Student: The target is an RNA-binding protein from Bacteroidota: MKSKIRKFEPQSVSKVLDEIIQSKALNNGITNARINELWFKLMGNNIFNYTEKISLKGKTLFVSLNNAALREELNYGKERIKKMINDQLGKETIGKVVLC
The starting antibody Fv, numbered sequentially along each chain, is: VH: DVQLQESGPSLVKPSQTLSLTCSVTGDPDRILFWSWIRKFPGNRLEYMGFVTLSGRAYYNPSLKSRISITRDTSKNQYYLDLNSVTTEDTATYYCANWNLDYWGQGTLVTVSA VL: DIVLTQSPATLSVTPGNSVSLSCRASQSVSDYLHWYQQKSHESPRLLIKYASSLESGIPSRFSGSGSGTDFTLSINSVETEDFGMYFCQQSKSFPVTFGGGTKLEIK

Co-folded model of the target and the binder:
Amino acid sequence: MKSKIRKFEPQSVSKVLDEIIQSKALNNGITNARINELWFKLMGNNIFNYTEKISLKGKTLFVSLNNAALREELNYGKERIKKMINDQLGKETIGKVVLC
Amino acid sequence: DVQLQESGPSLVKPSQTLSLTCSVTGDPDRILFWSWIRKFPGNRLEYMGFVTLSGRAYYNPSLKSRISITRDTSKNQYYLDLNSVTTEDTATYYCANWNLDYWGQGTLVTVSA
Amino acid sequence: DIVLTQSPATLSVTPGNSVSLSCRASQSVSDYLHWYQQKSHESPRLLIKYASSLESGIPSRFSGSGSGTDFTLSINSVETEDFGMYFCQQSKSFPVTFGGGTKLEIK
Repeated sequence: MKSKIRKFEPQSVSKVLDEIIQSKALNNGITNARINELWFKLMGNNIFNYTEKISLKGKTLFVSLNNAALREELNYGKERIKKMINDQLGKETIGKVVLC
Repeated sequence: DVQLQESGPSLVKPSQTLSLTCSVTGDPDRILFWSWIRKFPGNRLEYMGFVTLSGRAYYNPSLKSRISITRDTSKNQYYLDLNSVTTEDTATYYCANWNLDYWGQGTLVTVSA
Repeated sequence: DIVLTQSPATLSVTPGNSVSLSCRASQSVSDYLHWYQQKSHESPRLLIKYASSLESGIPSRFSGSGSGTDFTLSINSVETEDFGMYFCQQSKSFPVTFGGGTKLEIK
């Protein structure tokens, strides 16, 4: 399943407000799609394919896993996960990783 | 930025234990799990198993109970022990990260009397 | 275990020509199929991950296609540094497995 990037649809409502909303939505959407792609590329499917959902809320990355043993194993490495993703993004986009 | 290097003996006698070390330098915090892979004469590659940061290991069933993979995170070193070797265990041994995109240089181990 | 069958075993090519290497899986691996190059006296080098995603730093003359059971690595306009072994690898099911390899050699 390939990720889908949300397209801009310009509106005629207040241009300043619309630009702020579109910038945040595009920025968040592109970042979420990229983080989801990076998660699967960096973590691979070599051990388990148990990732249910990935979302970025502010600077906190939430990763939902449907395997308790894998969640425990990855929790040992959550600072490394943060570093791996931020390095690929070129900035400190992620401040915290929560495995749930 | 991550470098992996295998080390250990190049010659092991049959029935002995093959013991190798993988040393990780550069940026070891970029790797979550460590794998061991071997390449037999004739270019057949076999994935042997991996160890996680917590120390839990997962093994290719083909190696049954002969294999042990362990780690020492304070030294950034990861270890392979393969018990009761035969000449059919002669191979080039590689350590690599989980995603197999960082590999060590490989070390040839010959099992011979 | 999932068996990966690569063909041909050896492929002789004149530099400048294009080639395609085949990898067939014994059961579906979806797009969890990866391609490696290994030159003499070197470790394997990842070229393509997830069937078609080019790894950073790999020349664009390399490309991958396929899904499920049939996969292809293509090299457009082979260069002299491309000669060596090529392996496919699946990550759908543990243990991960590799194909038997295709040797790309100068004609």

Tutor: Every structure and outcome here is computed, and none is measured.

Student: The first round is H:R30P/L:Y32F/L:S91Y. H:Arg30, in CDR-H1, forms a salt bridge with the target's Asp87, while L:Tyr32 in CDR-L1 and the backbone of L:Ser91 in CDR-L3 meet its Asn45. What happens?

Tutor: Computed binding goes down, so the starting design remains the baseline. No reliable pose emerges. Proline removes the charge and restricts the backbone, and tyrosine may crowd Asn45, but these are inferences.

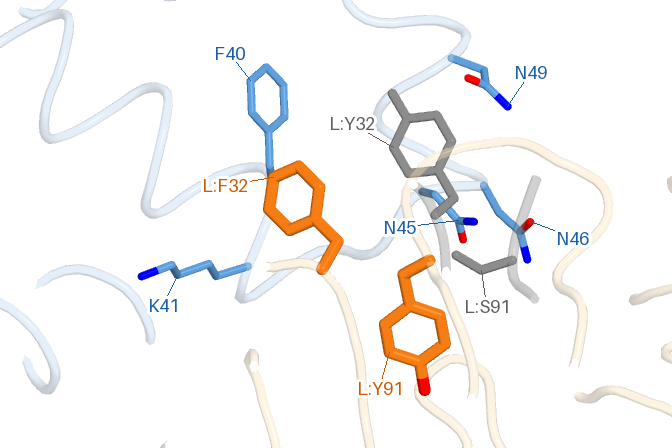
L:S91Y and L:Y32F near the target's Asn45 and Asn46, with old side chains gray, new ones orange and target residues blue. Dashes in these pictures mark polar contacts in a single prediction; the description keeps to bonds found in a majority of the models.

Student: What about H:R30W/H:I31E? Beside that salt bridge, the backbone of H:Ile31 hydrogen-bonds to the target's Arg80.

Tutor: Computed binding goes down, and the placement is uncertain. Glutamate could keep a backbone bond, so I suspect tryptophan's bulk or the loss of a hydrophobic side chain supporting the loop.

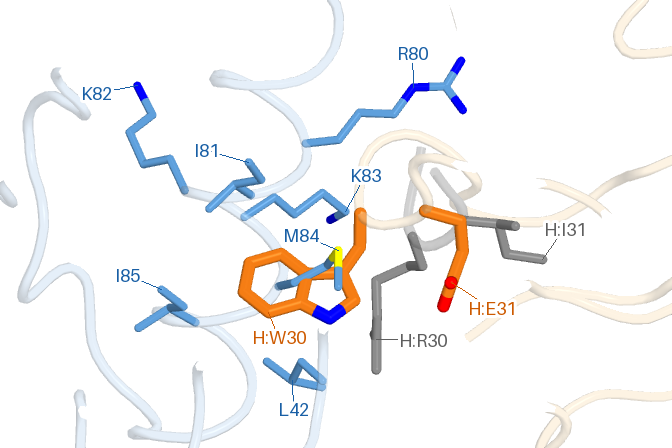
H:R30W and H:I31E overlaid on the baseline pose, near the target's Arg80, Lys83 and Met84.

Student: In H:N99F/L:Y50P, H:Asn99 of CDR-H3 hydrogen-bonds to the target's Leu42 backbone, and L:Tyr50 of CDR-L2 rests against its Phe40.

Tutor: Here computed binding goes down, with no dependable structure. Phenylalanine's side chain cannot make that bond, and proline gives up an aromatic contact. Either could matter.

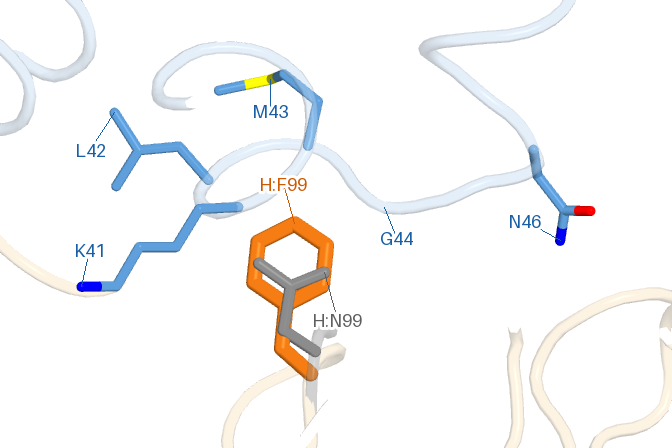
H:N99F beside the target's Leu42, Met43 and Gly44.

Student: And H:L32Y/H:W98E? H:Leu32 in CDR-H1 nestles among the target's Met43, Gly77, Arg80 and Ile81. H:Trp98 in CDR-H3 lies against Asn46 and Ile47, hydrogen-bonding to Asn46 and the Met43 backbone.

Tutor: Computed binding goes down. The pose is unresolved, but tyrosine may overfill leucine's space, and glutamate puts charge beside nonpolar side chains.

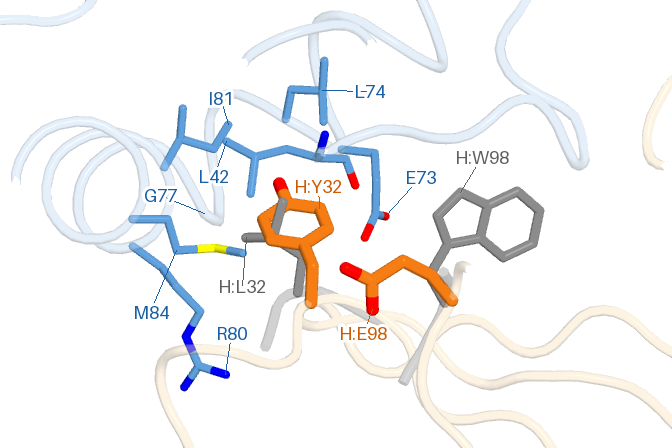
H:L32Y and H:W98E with the target's Leu74, Gly77, Arg80 and Ile81.

Student: H:L32F/H:N99Y changes that same leucine and the asparagine bonded to the target's Leu42. How does it fare?

Tutor: Again computed binding goes down without a trustworthy pose. Both mutations introduce rigid rings, so crowding at either site is plausible.

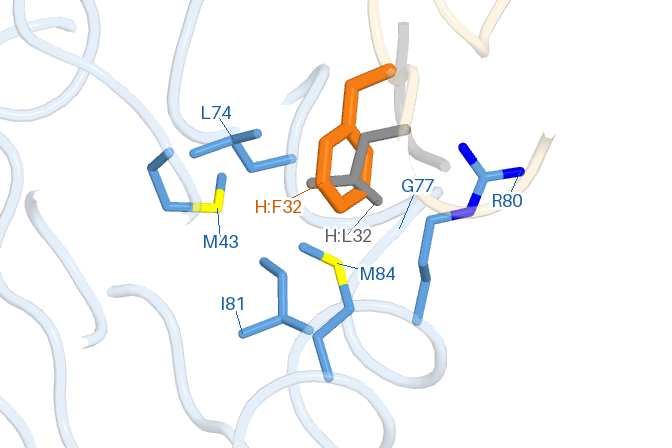
H:L32F among the target's Met43, Gly77, Arg80 and Ile81.

Student: Next is H:L53T/L:Q89S. H:Leu53 in CDR-H2 leans on the target's Tyr76 and Arg80, while L:Gln89 in CDR-L3 has no lasting target contact.

Tutor: Computed binding goes down, and the new contacts are unknown. Threonine offers less nonpolar surface to the Tyr76 ring, though the light-chain mutation could also act indirectly.

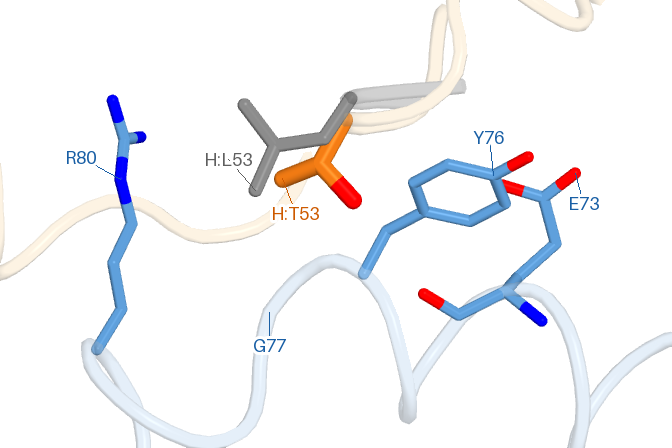
H:L53T facing the target's Tyr76 and Arg80.

Student: What of H:R30S/H:F33W? H:Arg30 pairs with the target's Asp87, and H:Phe33, also in CDR-H1, only grazes Leu74.

Tutor: Computed binding goes up, making this the baseline. H:Trp33 reaches the target's Ile47, Leu70 and Glu73. H:Ser30 merely brushes Lys83, Met84 and Asp87, and H:Asp29 loses its packing against Arg80. The larger ring probably fills a mostly hydrophobic patch, although serine may contribute. The Asp87 salt bridge appears dispensable.

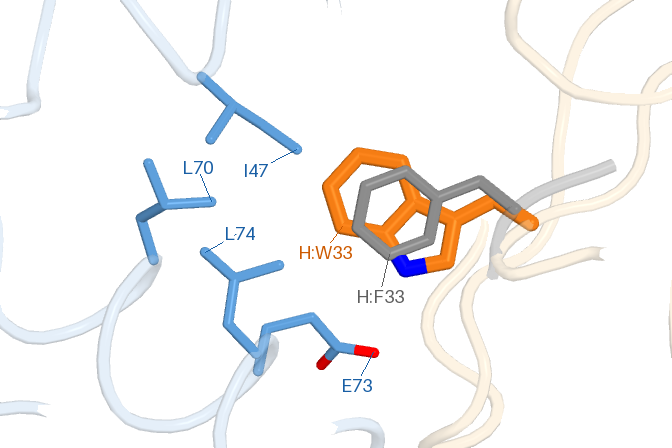
H:F33W against the target's Ile47, Leu70, Glu73 and Leu74.

Student: Then comes H:W33F/H:W34L/H:W98Y. H:Trp33 covers that patch, its neighbor H:Trp34 skims the target's Arg80, and H:Trp98 now lightly touches Leu42, Met43, Asn46 and Ile47.

Tutor: Computed binding goes down sharply, leaving no credible pose. Phenylalanine may surrender the patch, and H:Trp34 occupies a position that usually supports the antibody's core. The three effects cannot be separated.

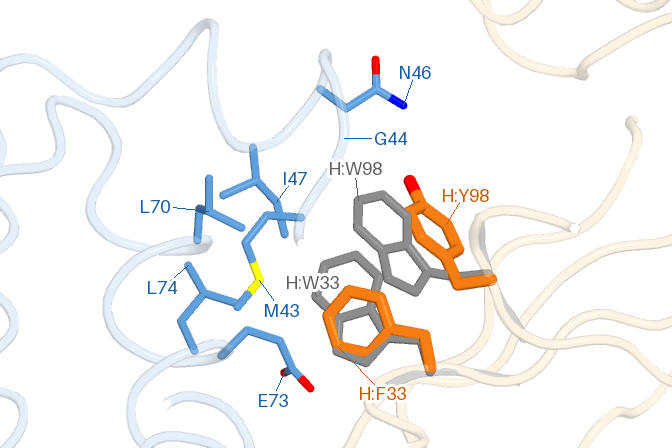
H:W98Y and H:W33F overlaid on the baseline pose, near the target's Asn46, Ile47 and Leu70.

Student: How about H:S30R/H:W98F? Both old residues make light contacts, the serine around the target's Met84 and the tryptophan around Met43.

Tutor: Computed binding goes down a long way. H:Arg30 grazes the target's Met84 and Gln88 without recovering the Asp87 bridge, and H:Phe98 lies against Asn46 alone. Perhaps arginine fits this baseline poorly, or phenylalanine lacks a useful polar group.

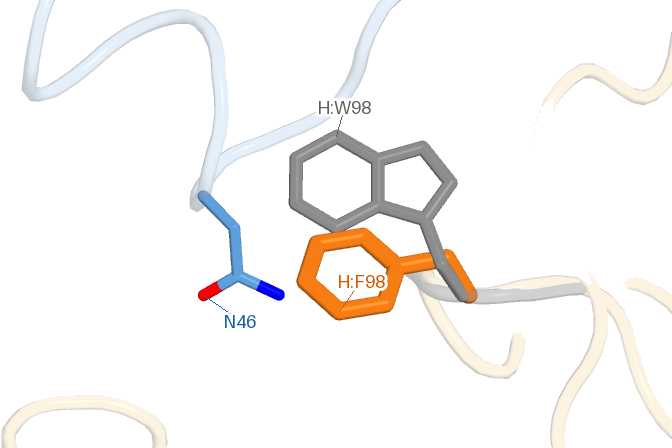
H:W98F beside the target's Asn46, with the old binder overlaid on the new pose.

Student: Now H:S54R/H:Y58T/H:N99L. In CDR-H2, H:Ser54 hydrogen-bonds to the target's Glu73 and touches Tyr76, while H:Tyr58 makes no steady contact. H:Asn99 still bonds to the Leu42 backbone.

Tutor: With these, computed binding goes up, and all three enter the baseline. H:Arg54 lies along the target's Glu72, Glu73 and Tyr76, forming a salt bridge with Glu72. H:Leu99 brushes the stretch from Lys41 to Gly44, H:Thr58 stays clear, and L:Ser91 gains a backbone bond to Asn46. A positive charge beside two glutamates is an appealing explanation, but it is not isolated.

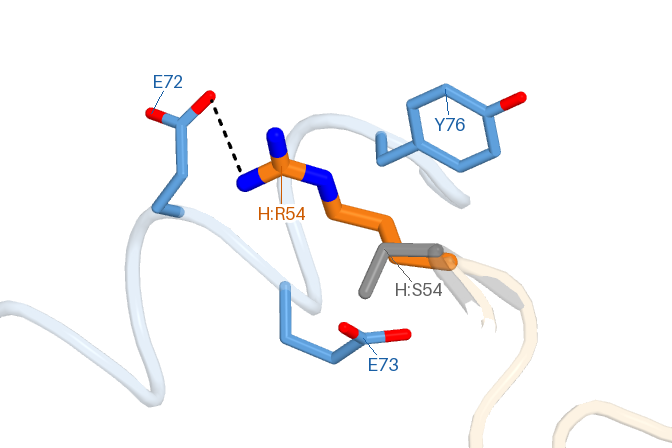
H:S54R alongside the target's Glu72, Glu73 and Tyr76.

Student: What follows from H:D27Y/H:L53M/L:Y32H? H:Asp27 in CDR-H1 pairs with the target's Lys83, though near the like-charged Asp87. H:Leu53 touches Tyr76 and Arg80, and L:Tyr32 meets Asn45 and hydrogen-bonds to Asn49.

Tutor: Computed binding goes down steeply, and no pose is convincing. Losing the Lys83 pairing may outweigh any relief from repulsion, while methionine and histidine may fit their sites less snugly.

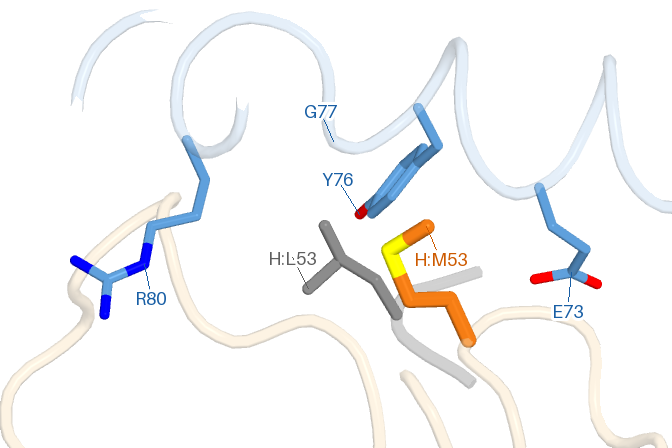
H:L53M near the target's Tyr76 and Arg80.

Student: And H:R54S/H:L99F? The arginine bridges to the target's Glu72, and the leucine sits loosely along Lys41 to Gly44.

Tutor: The result is that computed binding goes down greatly. H:Ser54 restores the hydrogen bonds to Glu73 but cannot form the bridge. H:Phe99 presses against Leu42, Met43 and Gly44, while L:Ser91 loses its Asn46 bond. The missing charge may be costly, or the ring may displace the light chain.

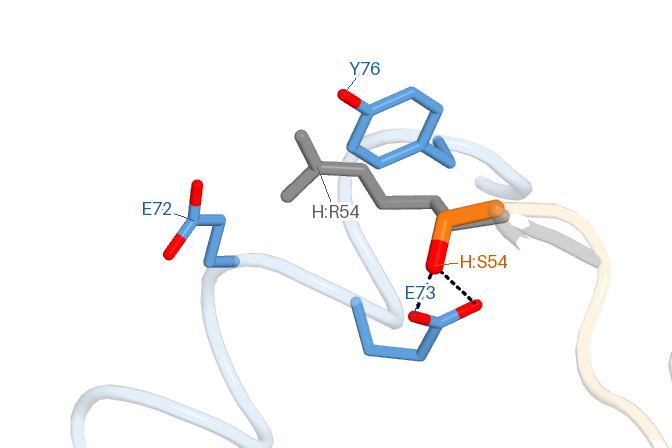
H:R54S with the target's Glu72, Glu73 and Tyr76.

Student: Consider H:L99R/L:Y32K/L:Y50D. Besides that leucine, it replaces L:Tyr32, which meets the target's Asn45 and Asn49, and L:Tyr50, which touches Phe40 and hydrogen-bonds to Asn45.

Tutor: Computed binding goes down by a wide margin. H:Arg99 bonds to the Leu42 backbone, and L:Lys32 and L:Asp50 still reach Asn45, but the Phe40 contact and the Asn49 bond disappear, as does L:Ser91's bond to Asn46. Charged side chains probably replace the tyrosines' broad surfaces poorly.

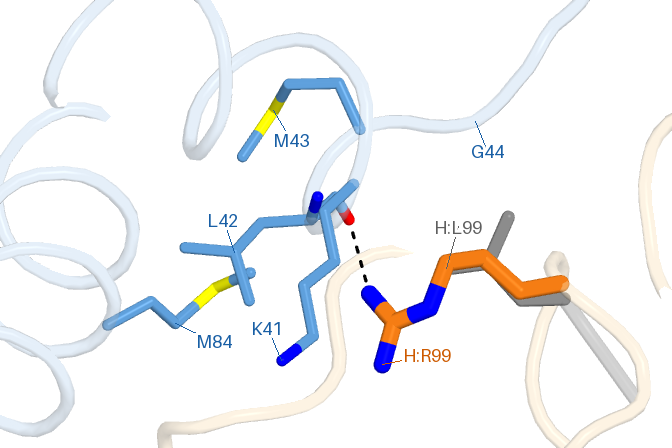
H:L99R beside the target's Leu42, Met43 and Gly44.

Student: In L:V29I/L:F94Q, neither L:Val29 in CDR-L1 nor L:Phe94 in CDR-L3 steadily contacts the target. What changes?

Tutor: Computed binding stays about level, and the baseline is retained. Neither replacement engages the target, which likely explains the tolerance.

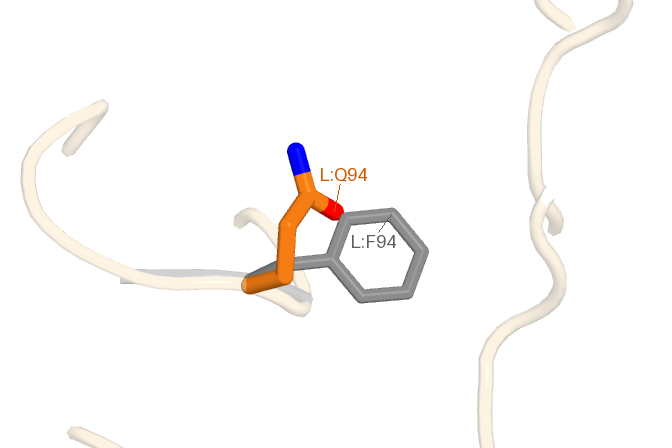
L:F94Q, with the old binder overlaid on the new pose and no target residue close enough to draw.

Student: What about H:T52I/H:L53R? H:Thr52 in CDR-H2 hydrogen-bonds to the target's Glu73, and H:Leu53 lies against Tyr76 and Arg80.

Tutor: Computed binding goes down heavily, without a reliable placement. Isoleucine has no hydroxyl to offer Glu73, and arginine would bring positive charge close to Arg80. Both are plausible penalties.

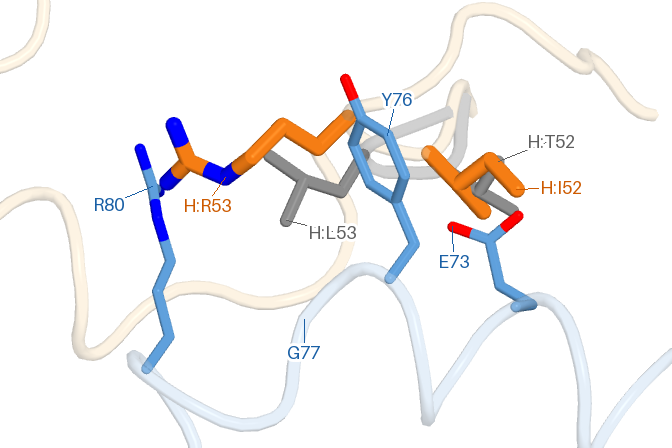
H:L53R and H:T52I overlaid on the baseline pose, near the target's Glu73, Tyr76 and Arg80.

Student: Next, H:D29Q/H:L32Y. H:Asp29 in CDR-H1 forms a salt bridge with the target's Arg80 and touches Lys83. H:Leu32 now sits lightly among Met43, Leu74, Gly77, Arg80 and Ile81.

Tutor: Computed binding goes down markedly. H:Gln29 keeps the Lys83 contact but offers Arg80 only a neutral hydrogen bond. H:Tyr32 presses on all of leucine's neighbors plus Met84. More contact need not mean a better fit: the ring may crowd the site, or the lost charge may dominate.

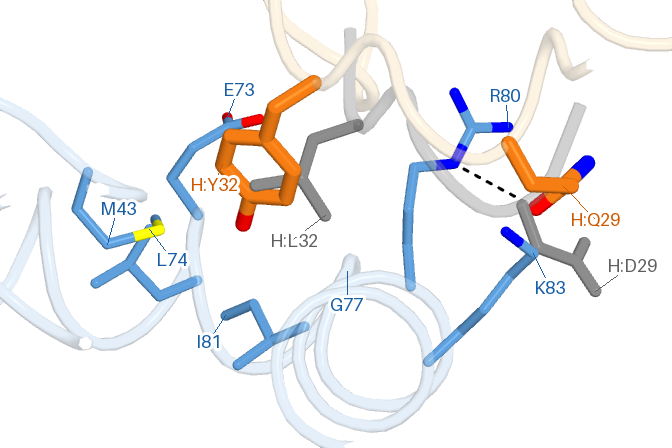
H:L32Y and H:D29Q with the target's Met43, Arg80, Ile81 and Lys83.

Student: How does H:W98Y/L:D31S fare? H:Trp98 only skims the target's Met43 and Ile47, and L:Asp31 in CDR-L1 has no steady contact.

Tutor: Computed binding goes up, and both mutations join the baseline. H:Tyr98 lightly touches Met43, Asn46 and Ile47, while L:Ser31 stays clear. H:Leu99 settles against Gly44, and L:Tyr32 loses its Asn49 bond. These contacts do not clearly explain the gain. H:W98Y also appeared in an earlier loss, so its accompanying mutations or the changed baseline probably matter.

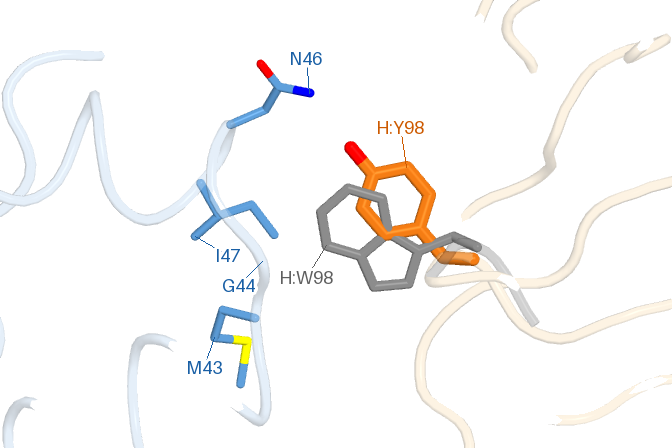
H:W98Y near the target's Met43, Asn46 and Ile47.

Student: And H:L32E/H:T52D? H:Leu32 rests against the target's Met43 and Ile81, and H:Thr52 bonds to Glu73.

Tutor: Computed binding goes down substantially, and the pose is unresolved. Glutamate would bury charge in a hydrophobic site, and aspartate would likely repel Glu73.

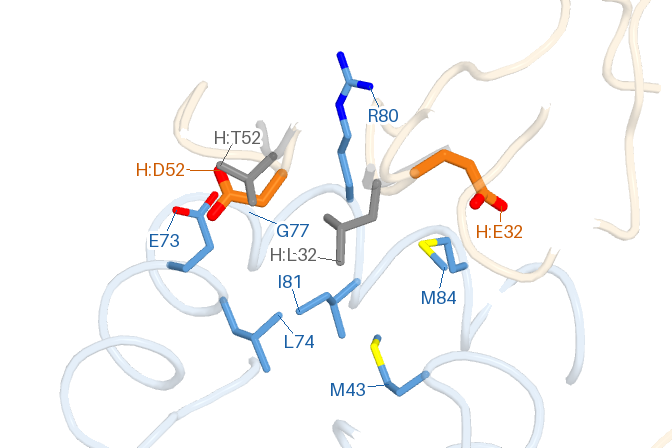
H:L32E and H:T52D overlaid on the baseline pose, near the target's Met43, Glu73 and Ile81.

Student: Which design is best overall?

Tutor: The one carrying H:R30S/H:F33W/H:S54R/H:Y58T/H:W98Y/H:N99L/L:D31S. Its computed binding goes up greatly from the start, and its interface is confidently predicted. Its sequence is: VH: DVQLQESGPSLVKPSQTLSLTCSVTGDPDSILWWSWIRKFPGNRLEYMGFVTLRGRATYNPSLKSRISITRDTSKNQYYLDLNSVTTEDTATYYCANYLLDYWGQGTLVTVSA VL: DIVLTQSPATLSVTPGNSVSLSCRASQSVSSYLHWYQQKSHESPRLLIKYASSLESGIPSRFSGSGSGTDFTLSINSVETEDFGMYFCQQSKSFPVTFGGGTKLEIK

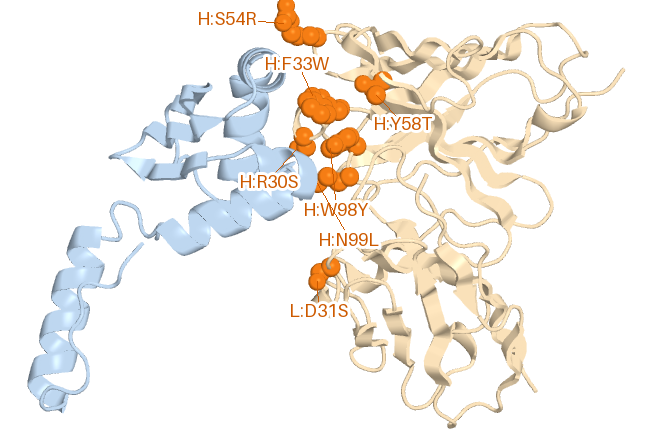
The whole final complex, with the target pale blue, the binder pale orange and side chains that differ from the start as orange spheres.

Student: What does this target want from a binder?

Tutor: Mutations always came in groups, so individual preferences are inferred. On this largely helical surface, the predictions favor hydrophobic contacts flanked by complementary charges. H:Trp33 covers the target's Ile47, Leu70 and Leu74, while moderately sized leucines serve elsewhere: H:Leu32 against Met43 and Ile81, H:Leu53 against Tyr76 and Arg80, and H:Leu99 along Leu42 to Gly44.

The target's basic Arg80 and Lys83 suit the acidic H:Asp29 and H:Asp27, with small H:Ser30 also hydrogen-bonding to Lys83. Its acidic Glu72 and Glu73 suit H:Arg54's charge and H:Thr52's hydroxyl. On the light chain, L:Tyr32, L:Tyr50 and L:Ser91 surround Asn45, with L:Tyr50 also covering Phe40.

The predictions disfavor combinations that put rings or charge at heavy-chain positions 32 and 99, place like charges beside Glu73 or Arg80, remove the salt bridges to Glu72, Arg80 or Lys83, or replace those light-chain tyrosines.